Student: The target is a DUF2384 domain-containing protein from Gammaproteobacteria. Its site is largely helical, mixing nonpolar and charged side chains.

Target sequence: MHNLAPEELKVITRSVMLILDNWGLESEQIVAVLGLSSGTRKRQLDKYRSSQAFPVDANLLKRLEHIIGISDALRTTFPRNQNMASGWLNTKHRRFNDQTLEIMMKEGTPGLSKIRSELDCTYAWSEN

Starting 78-residue minibinder: SSKEEIAEIAFRLMILLFKSPEMRKAFLEFFRTLSREFLERRLERLKEYLAQNGGDEEIEILIEIVKEMIREKDEEEQ

Predicted complex (target, then binder):
């Protein structure tokens, strides 16, 4: 049975771009969090938002798992106060949120796993 | 990485997105746009997953949603 992964990846790609946009990330930050080529322009990101799948790469796909997990953990960690979730990404650009974003941008898959573990103890247990 | 490995990861990501309360609606809206042929292949894969793992109520729900998507595409051909 042939798998039509490119079409499925397009759906996954659009969904993850929605997550990252909801976090309020700039294009450069999105590129870094996903580990895409540093030459990736906003125009290419717009294609990911609408019509094109991310590159087929096992390391990227693993980052996507963690990004989805972080999104779910943020919702669960800040129940009943949507402003807290938005504020986490918007109001902590001094040091704490800047540190979290820097980990996401610079430490690749292990960095995303670390952030997820801090937000979601169920996931943290599965990694121990 | 092999095509089979990528396909398995993509399938797992699809499951994660469906099970995500935040992302389920957007995922399903995007997923519905896929071809009838692709939806049938995913339906078969979901049935295999359920047979191997058993007792996953959310996957049972997804199976019924995909069946409805396929029926909708059949009606559009009429």
């Amino acid at each position: 049975m042939h798998n039509l992964a490119p079409e499925e990846l397009k759906v996954i790609t659009r969904s993850v771009m929605l997550i990252l946009d909801n976090w309020g990330l700039e294009s450069e930050q999105i590129v870094a969090v996903l580990g895409l080529s540093s030459g990736t322009r906003k125009r290419q990101l717009d294609k990911y938002r609408s019509s094109q799948a991310f590159p087929v790469d096992a390391n990227l796909l693993k980052r996507l798992e963690h990004i989805i997990g972080i999104s779910d953990a943020l919702r669960t960690t800040f129940p009943r106060n949507q402003n807290m979730a938005s504020g986490w990404l918007n109001t902590k650009h001094r040091r704490f949120n800047d540190q979290t974003l820097e980990i996401m941008m610079k430490e690749g898959t292990p960095g995303l796993s670390k952030i997820r573990s801090e937000l979601d103890c169920t996931y943290a247990w599965s990694e121990n | 990485s092999s095509k089979e490995e990528i396909a398995e990861i993509a399938f797992r990501l699809m499951i994660l997105l469906f099970k995500s309360p935040e992302m389920r609606k957007a995922f399903l809206e995007f997923f519905r746009t896929l071809s009838r042929e692709f939806l049938e292949r995913r339906l078969e894969r979901l049935k295999e997953y359920l047979a191997q793992n058993g007792g996953d109520e959310e996957i049972e729900i997804l199976i019924e949603i995909v069946k409805e998507m396929i029926r909708e595409k059949d009606e559009e051909e009429q």

Tutor: Nothing here is measured: the structures and all effects on binding are computed predictions.

Student: Could p.Glu22Asp + p.Glu44Lys give the binder a tighter hold?

Tutor: No, the predicted hold stays similar, so the starting design stays. Loop residue 22 trades a hydrogen bond to target Ser71, and like-charge proximity to Asp72, for a salt bridge with Arg75. In helix 3, residue 44 loses a marginal contact.

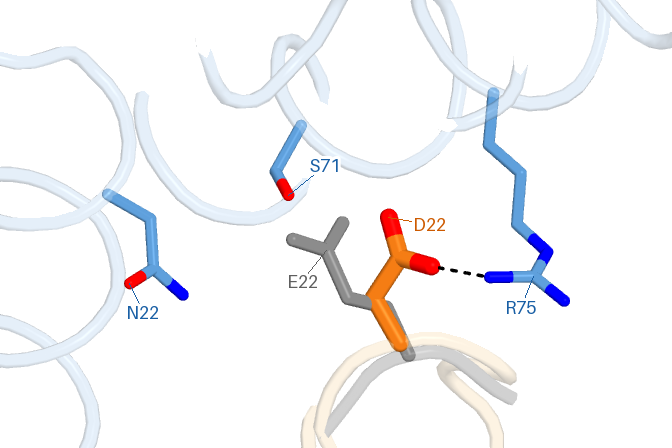
Change p.Glu22Asp, old side chain gray and new orange, with target Asn22, Ser71 and Arg75 in blue. Dashes in these pictures mark polar contacts in a single prediction; a bond that most other predictions lack is treated as absent in the text.

Student: If built, would p.Ala7Ser beat the starting design?

Tutor: Probably not; they are predicted to be even. Alanine in helix 1 only grazes target Asn3, and serine finds no lasting partner.

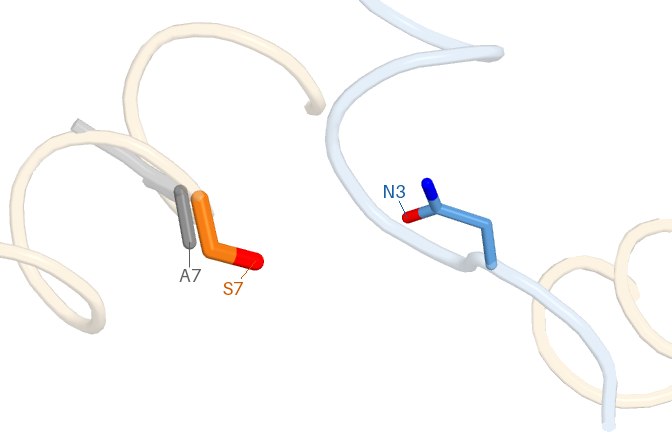
Change p.Ala7Ser with target Asn3.

Student: Is p.Phe11Arg + p.Phe30His a good idea or a bad one?

Tutor: Bad; predicted binding drops. Phe30 in helix 2 lies against target Val11, Arg14 and Ser15. Histidine keeps Val11 and hydrogen-bonds to Glu7 and Arg14, but the binder shifts, and its Arg11 finds no partner. Either change could be responsible.

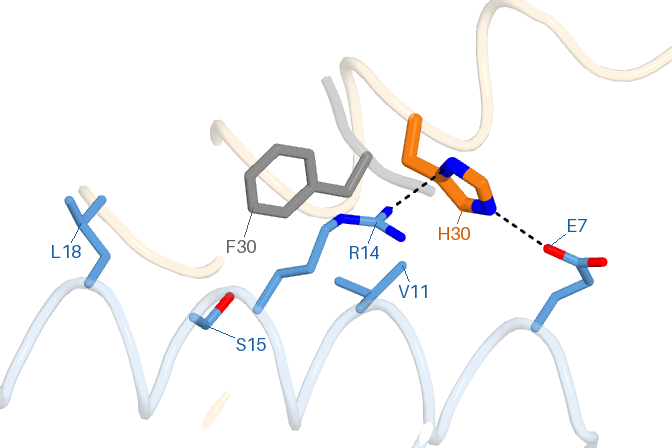
Change p.Phe30His with target Glu7, Val11, Arg14 and Ser15.

Student: Would the p.Pro21Trp mutant bind less well than the starting design?

Tutor: No, about as well in the model. Tryptophan in this loop rests on target Arg75, which proline only brushes, without evident benefit.

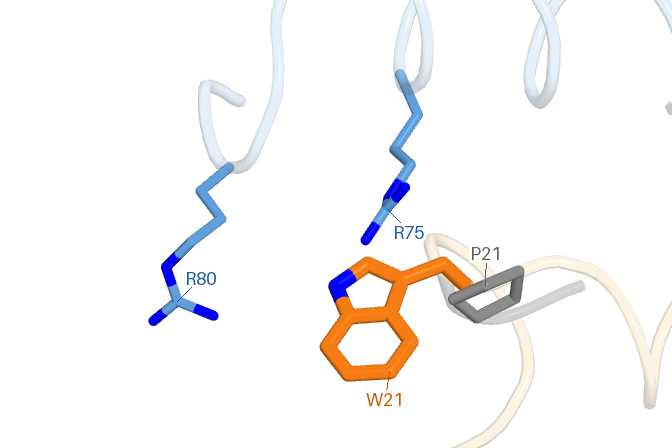
Change p.Pro21Trp with target Arg75 and Arg80.

Student: Would p.Leu16Met help or hurt?

Tutor: It is predicted to help, and becomes the best design so far. This helix 1 residue keeps target Glu65 and adds Ile68, probably because the longer, flexible methionine reaches more nonpolar surface.

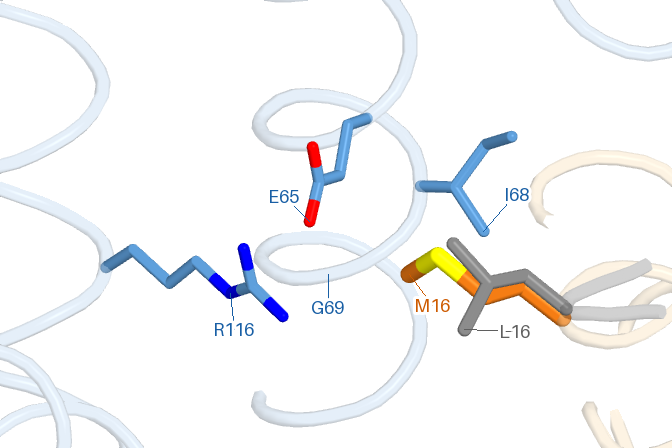
Change p.Leu16Met with target Glu65 and Ile68.

Student: Keep or toss p.Ser20Asn, binding-wise?

Tutor: Either; computed binding is about the same, so serine stays. Asparagine sits against target Asp72, which the loop serine now only skims, but that seems to matter little.

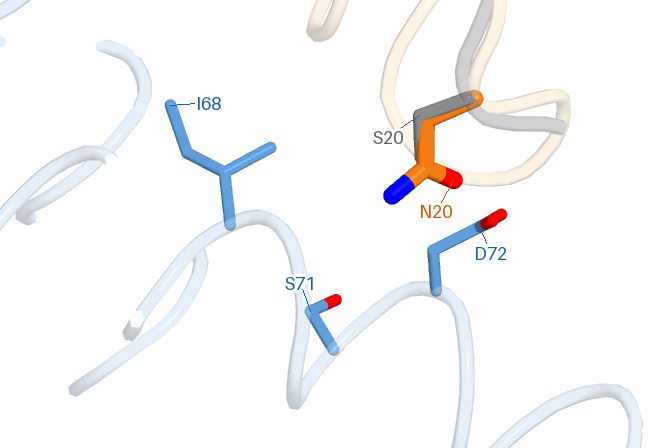
Change p.Ser20Asn with target Ser71 and Asp72.

Student: Could p.Leu17Trp + p.Arg41Met tighten the hold?

Tutor: No, the predicted hold is far looser. Leu17 in helix 1 nestles against target Ile12, Ser15 and Ile68. Tryptophan instead meets Val11 and hydrogen-bonds to Ser15, its bulk perhaps causing the binder's shift. Meanwhile, residue 41 in helix 3 loses target Leu4.

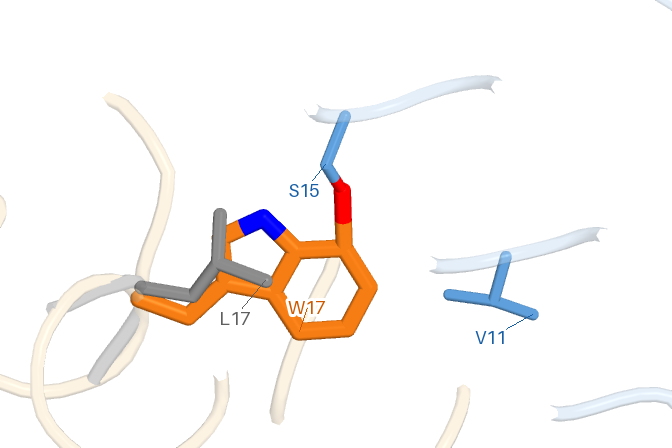
Change p.Leu17Trp with target Val11 and Ser15, the old binder overlaid on the new pose.

Student: If built, would p.Phe38Tyr beat the best design so far?

Tutor: Probably not; they are expected to tie. Both rings in helix 3 contact target Leu4, Glu7 and Glu8, so the hydroxyl appears to add little.

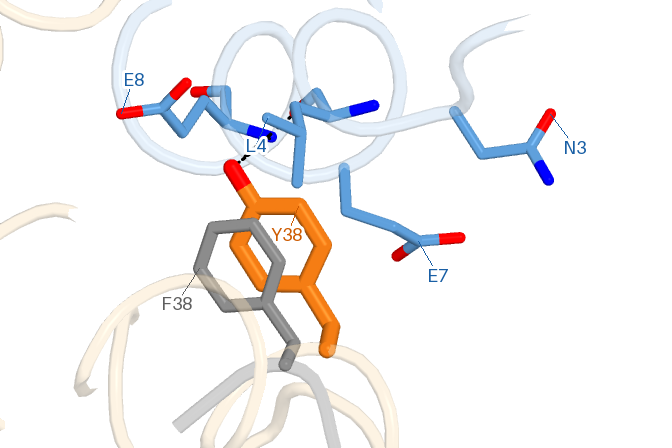
Change p.Phe38Tyr with target Leu4, Glu7 and Glu8.

Student: Good idea or bad: p.Ile9Leu + p.Leu17Met?

Tutor: Good; predicted affinity rises, and both join Met16 in the best design so far. The binder shifts, with residue 9 in helix 1 moving from target Leu61 to Ile12 and Ile68. Residue 17 leaves those two for target Leu18 and Ile19, keeping Ser15. Binder Ala10 also gains target Val11 and Ile12. The pair plausibly fits this nonpolar patch better, though neither change earns separate credit.

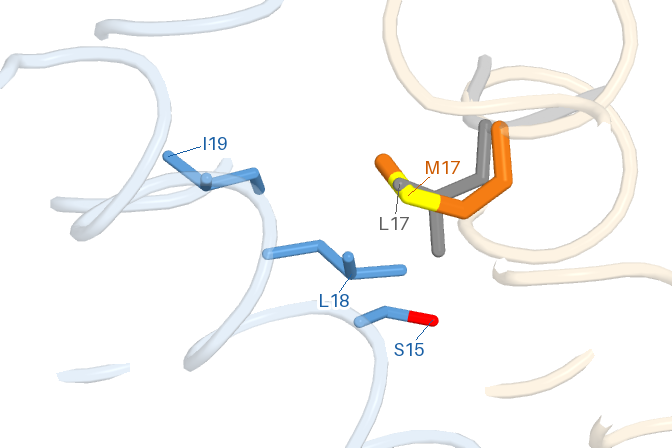
Change p.Leu17Met with target Ser15, Leu18 and Ile19, the old binder overlaid on the new pose.

Student: Would p.Glu22Asn + p.Met23Phe bind less well than that design?

Tutor: Yes, far less well in the model. Binder Asn22 picks up target Arg75, while residue 23 in helix 2 trades target Leu18 for Ser15, keeping Ile19. The binder docks differently, perhaps because a rigid ring cannot fit as methionine does.

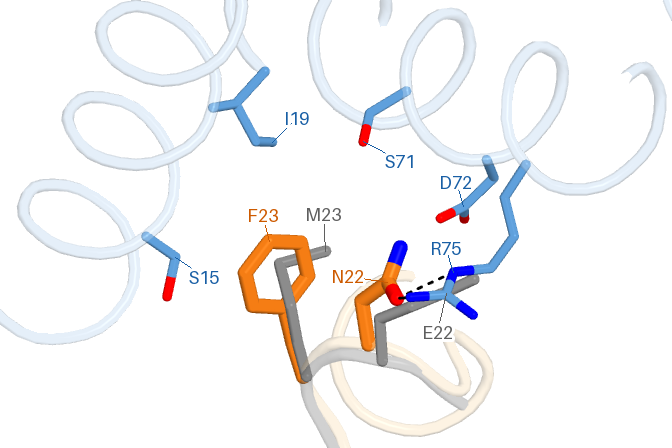
Changes p.Glu22Asn + p.Met23Phe with target Ser15, Ile19 and Arg75, the old binder overlaid on the new pose.

Student: Would p.Phe38Arg + p.Arg41Gly help or hurt?

Tutor: They are predicted to hurt badly. Helix 3 loses both the ring against target Glu7, Glu8 and Val11 and its Arg41 salt bridge to Glu8, and the binder sits differently. Glycine may also weaken the helix.

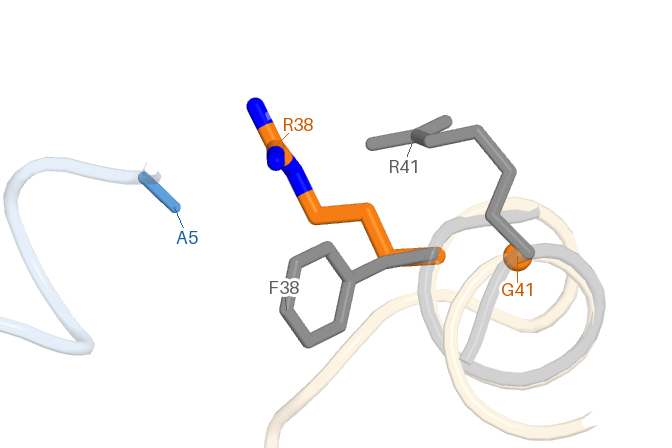
Changes p.Phe38Arg + p.Arg41Gly with target Ala5, the old binder overlaid on the new pose.

Student: Keep or toss p.Met16Gln + p.Leu34Ile?

Tutor: Either; modelled binding holds steady, so neither is carried forward. Glutamine hydrogen-bonds to target Ser71 and the Ile68 backbone, possibly compensating for methionine's lost packing on Ile68. Loop residue 34 only grazes the target either way.

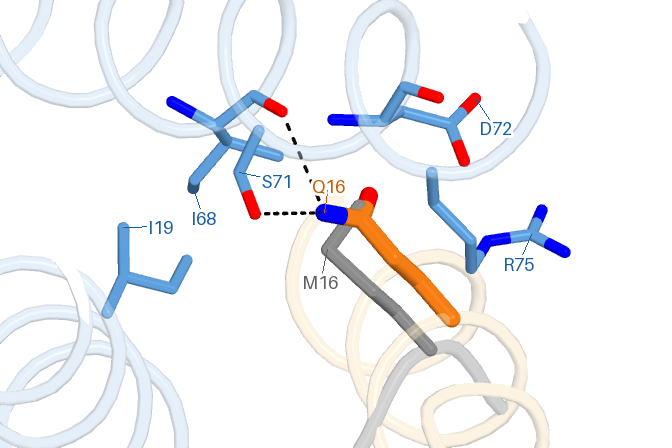
Change p.Met16Gln with target Ile68, Ser71 and Asp72.

Student: Could p.Leu13Arg + p.Met16Ile give a tighter hold?

Tutor: No, a far looser one is predicted. Leu13 in helix 1 sits among target Ile12, Ser15 and Ile68. Arginine gains a Ser15 hydrogen bond and an Asp72 salt bridge but loses Ile12, and burying its charge may be costly. Binder residue 16 also loses target Ile68.

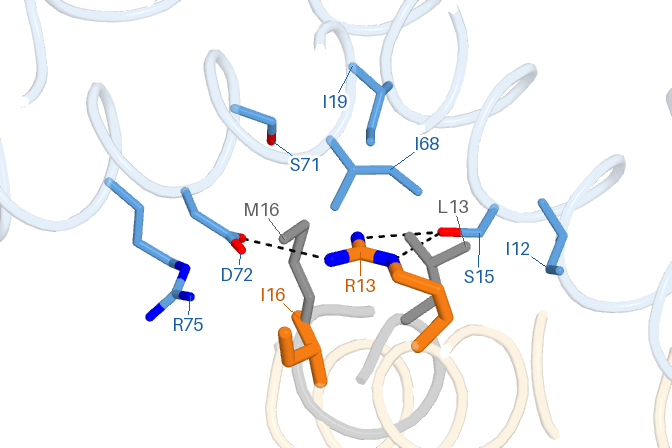
Changes p.Leu13Arg + p.Met16Ile with target Ile12, Ser15, Ile68 and Asp72.

Student: If built, would p.Phe30Asn beat the best design so far?

Tutor: Probably not; it is predicted to fall short. The ring spans target Lys10, Val11 and Arg14, whereas asparagine keeps only Arg14, suggesting that broad nonpolar coverage matters here.

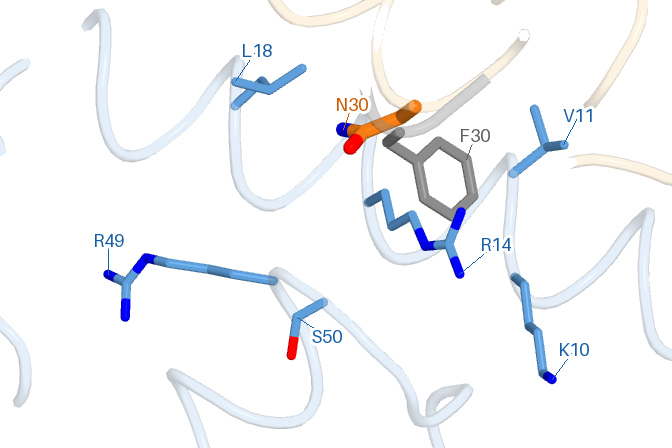
Change p.Phe30Asn with target Lys10, Val11 and Arg14.

Student: Is p.Ile6Val + p.Phe38Lys a good idea or a bad one?

Tutor: Bad; predicted binding drops sharply. The binder docks differently, with residue 6 in helix 1 leaving target Glu8 and Leu9 for Ala58 and Leu61. Binder Lys38 finds no stable partner, so charge seems a poor substitute for the ring, even near glutamates.

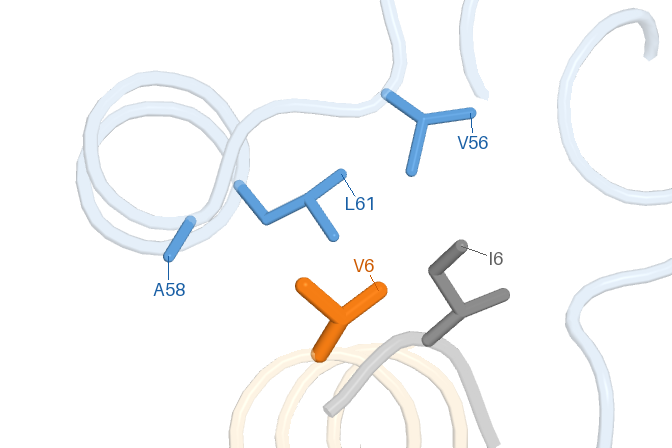
Change p.Ile6Val with target Ala58 and Leu61, the old binder overlaid on the new pose.

Student: Would the p.Leu13Gln + p.Arg41Pro mutant bind less well than the best design so far?

Tutor: Yes, it is expected to bind far less well. Glutamine keeps leucine's neighbours and hydrogen-bonds to the target's Ile12 backbone, but puts a polar group among isoleucines. Proline removes a salt bridge to target Glu8 and may distort helix 3.

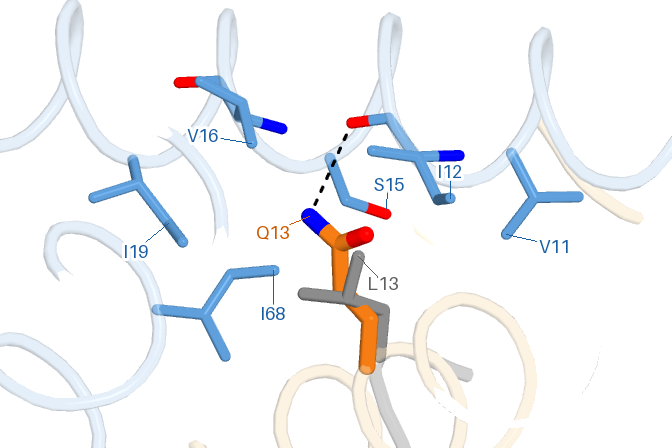
Change p.Leu13Gln with target Ile12, Ser15 and Ile68.

Student: Which design is best overall?

Tutor: The one carrying p.Ile9Leu + p.Leu16Met + p.Leu17Met, predicted to bind far better than the start.

Its sequence: SSKEEIAELAFRLMIMMFKSPEMRKAFLEFFRTLSREFLERRLERLKEYLAQNGGDEEIEILIEIVKEMIREKDEEEQ

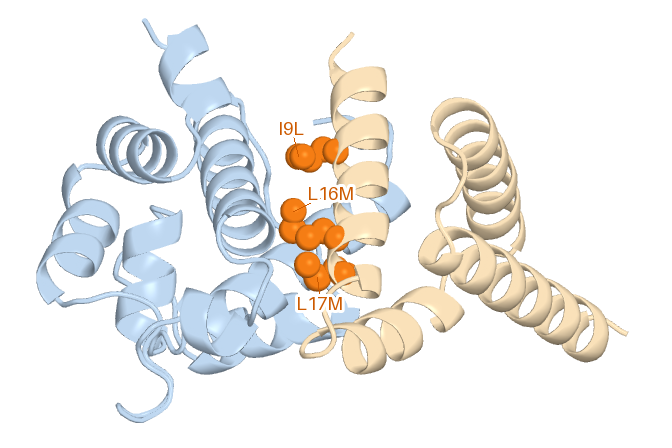
The final complex, target pale blue and binder pale orange, with side chains that differ from the start as orange spheres.

Student: What does this target want from a binder?

Tutor: The predictions favor an aliphatic face on helix 1: binder Leu9 and Leu13 against target Ile12 and Ile68, with flexible methionines at 16, reaching target Ile68, and at 17, reaching Leu18 and Ile19. In helices 2 and 3, they favor keeping Met23 on target Leu18 and Ile19, the Phe30 and Phe38 rings around target Val11, and Arg41 and Arg42 paired with target Glu8.

They disfavor smaller polar residues at binder position 30. Polar residues at 13, bulky rings at 17 or 23, positive charge at 38 and loss of Arg41 also look risky, though that evidence comes from paired changes. Extra contacts from binder loop positions 20 to 22 bring no clear predicted gain.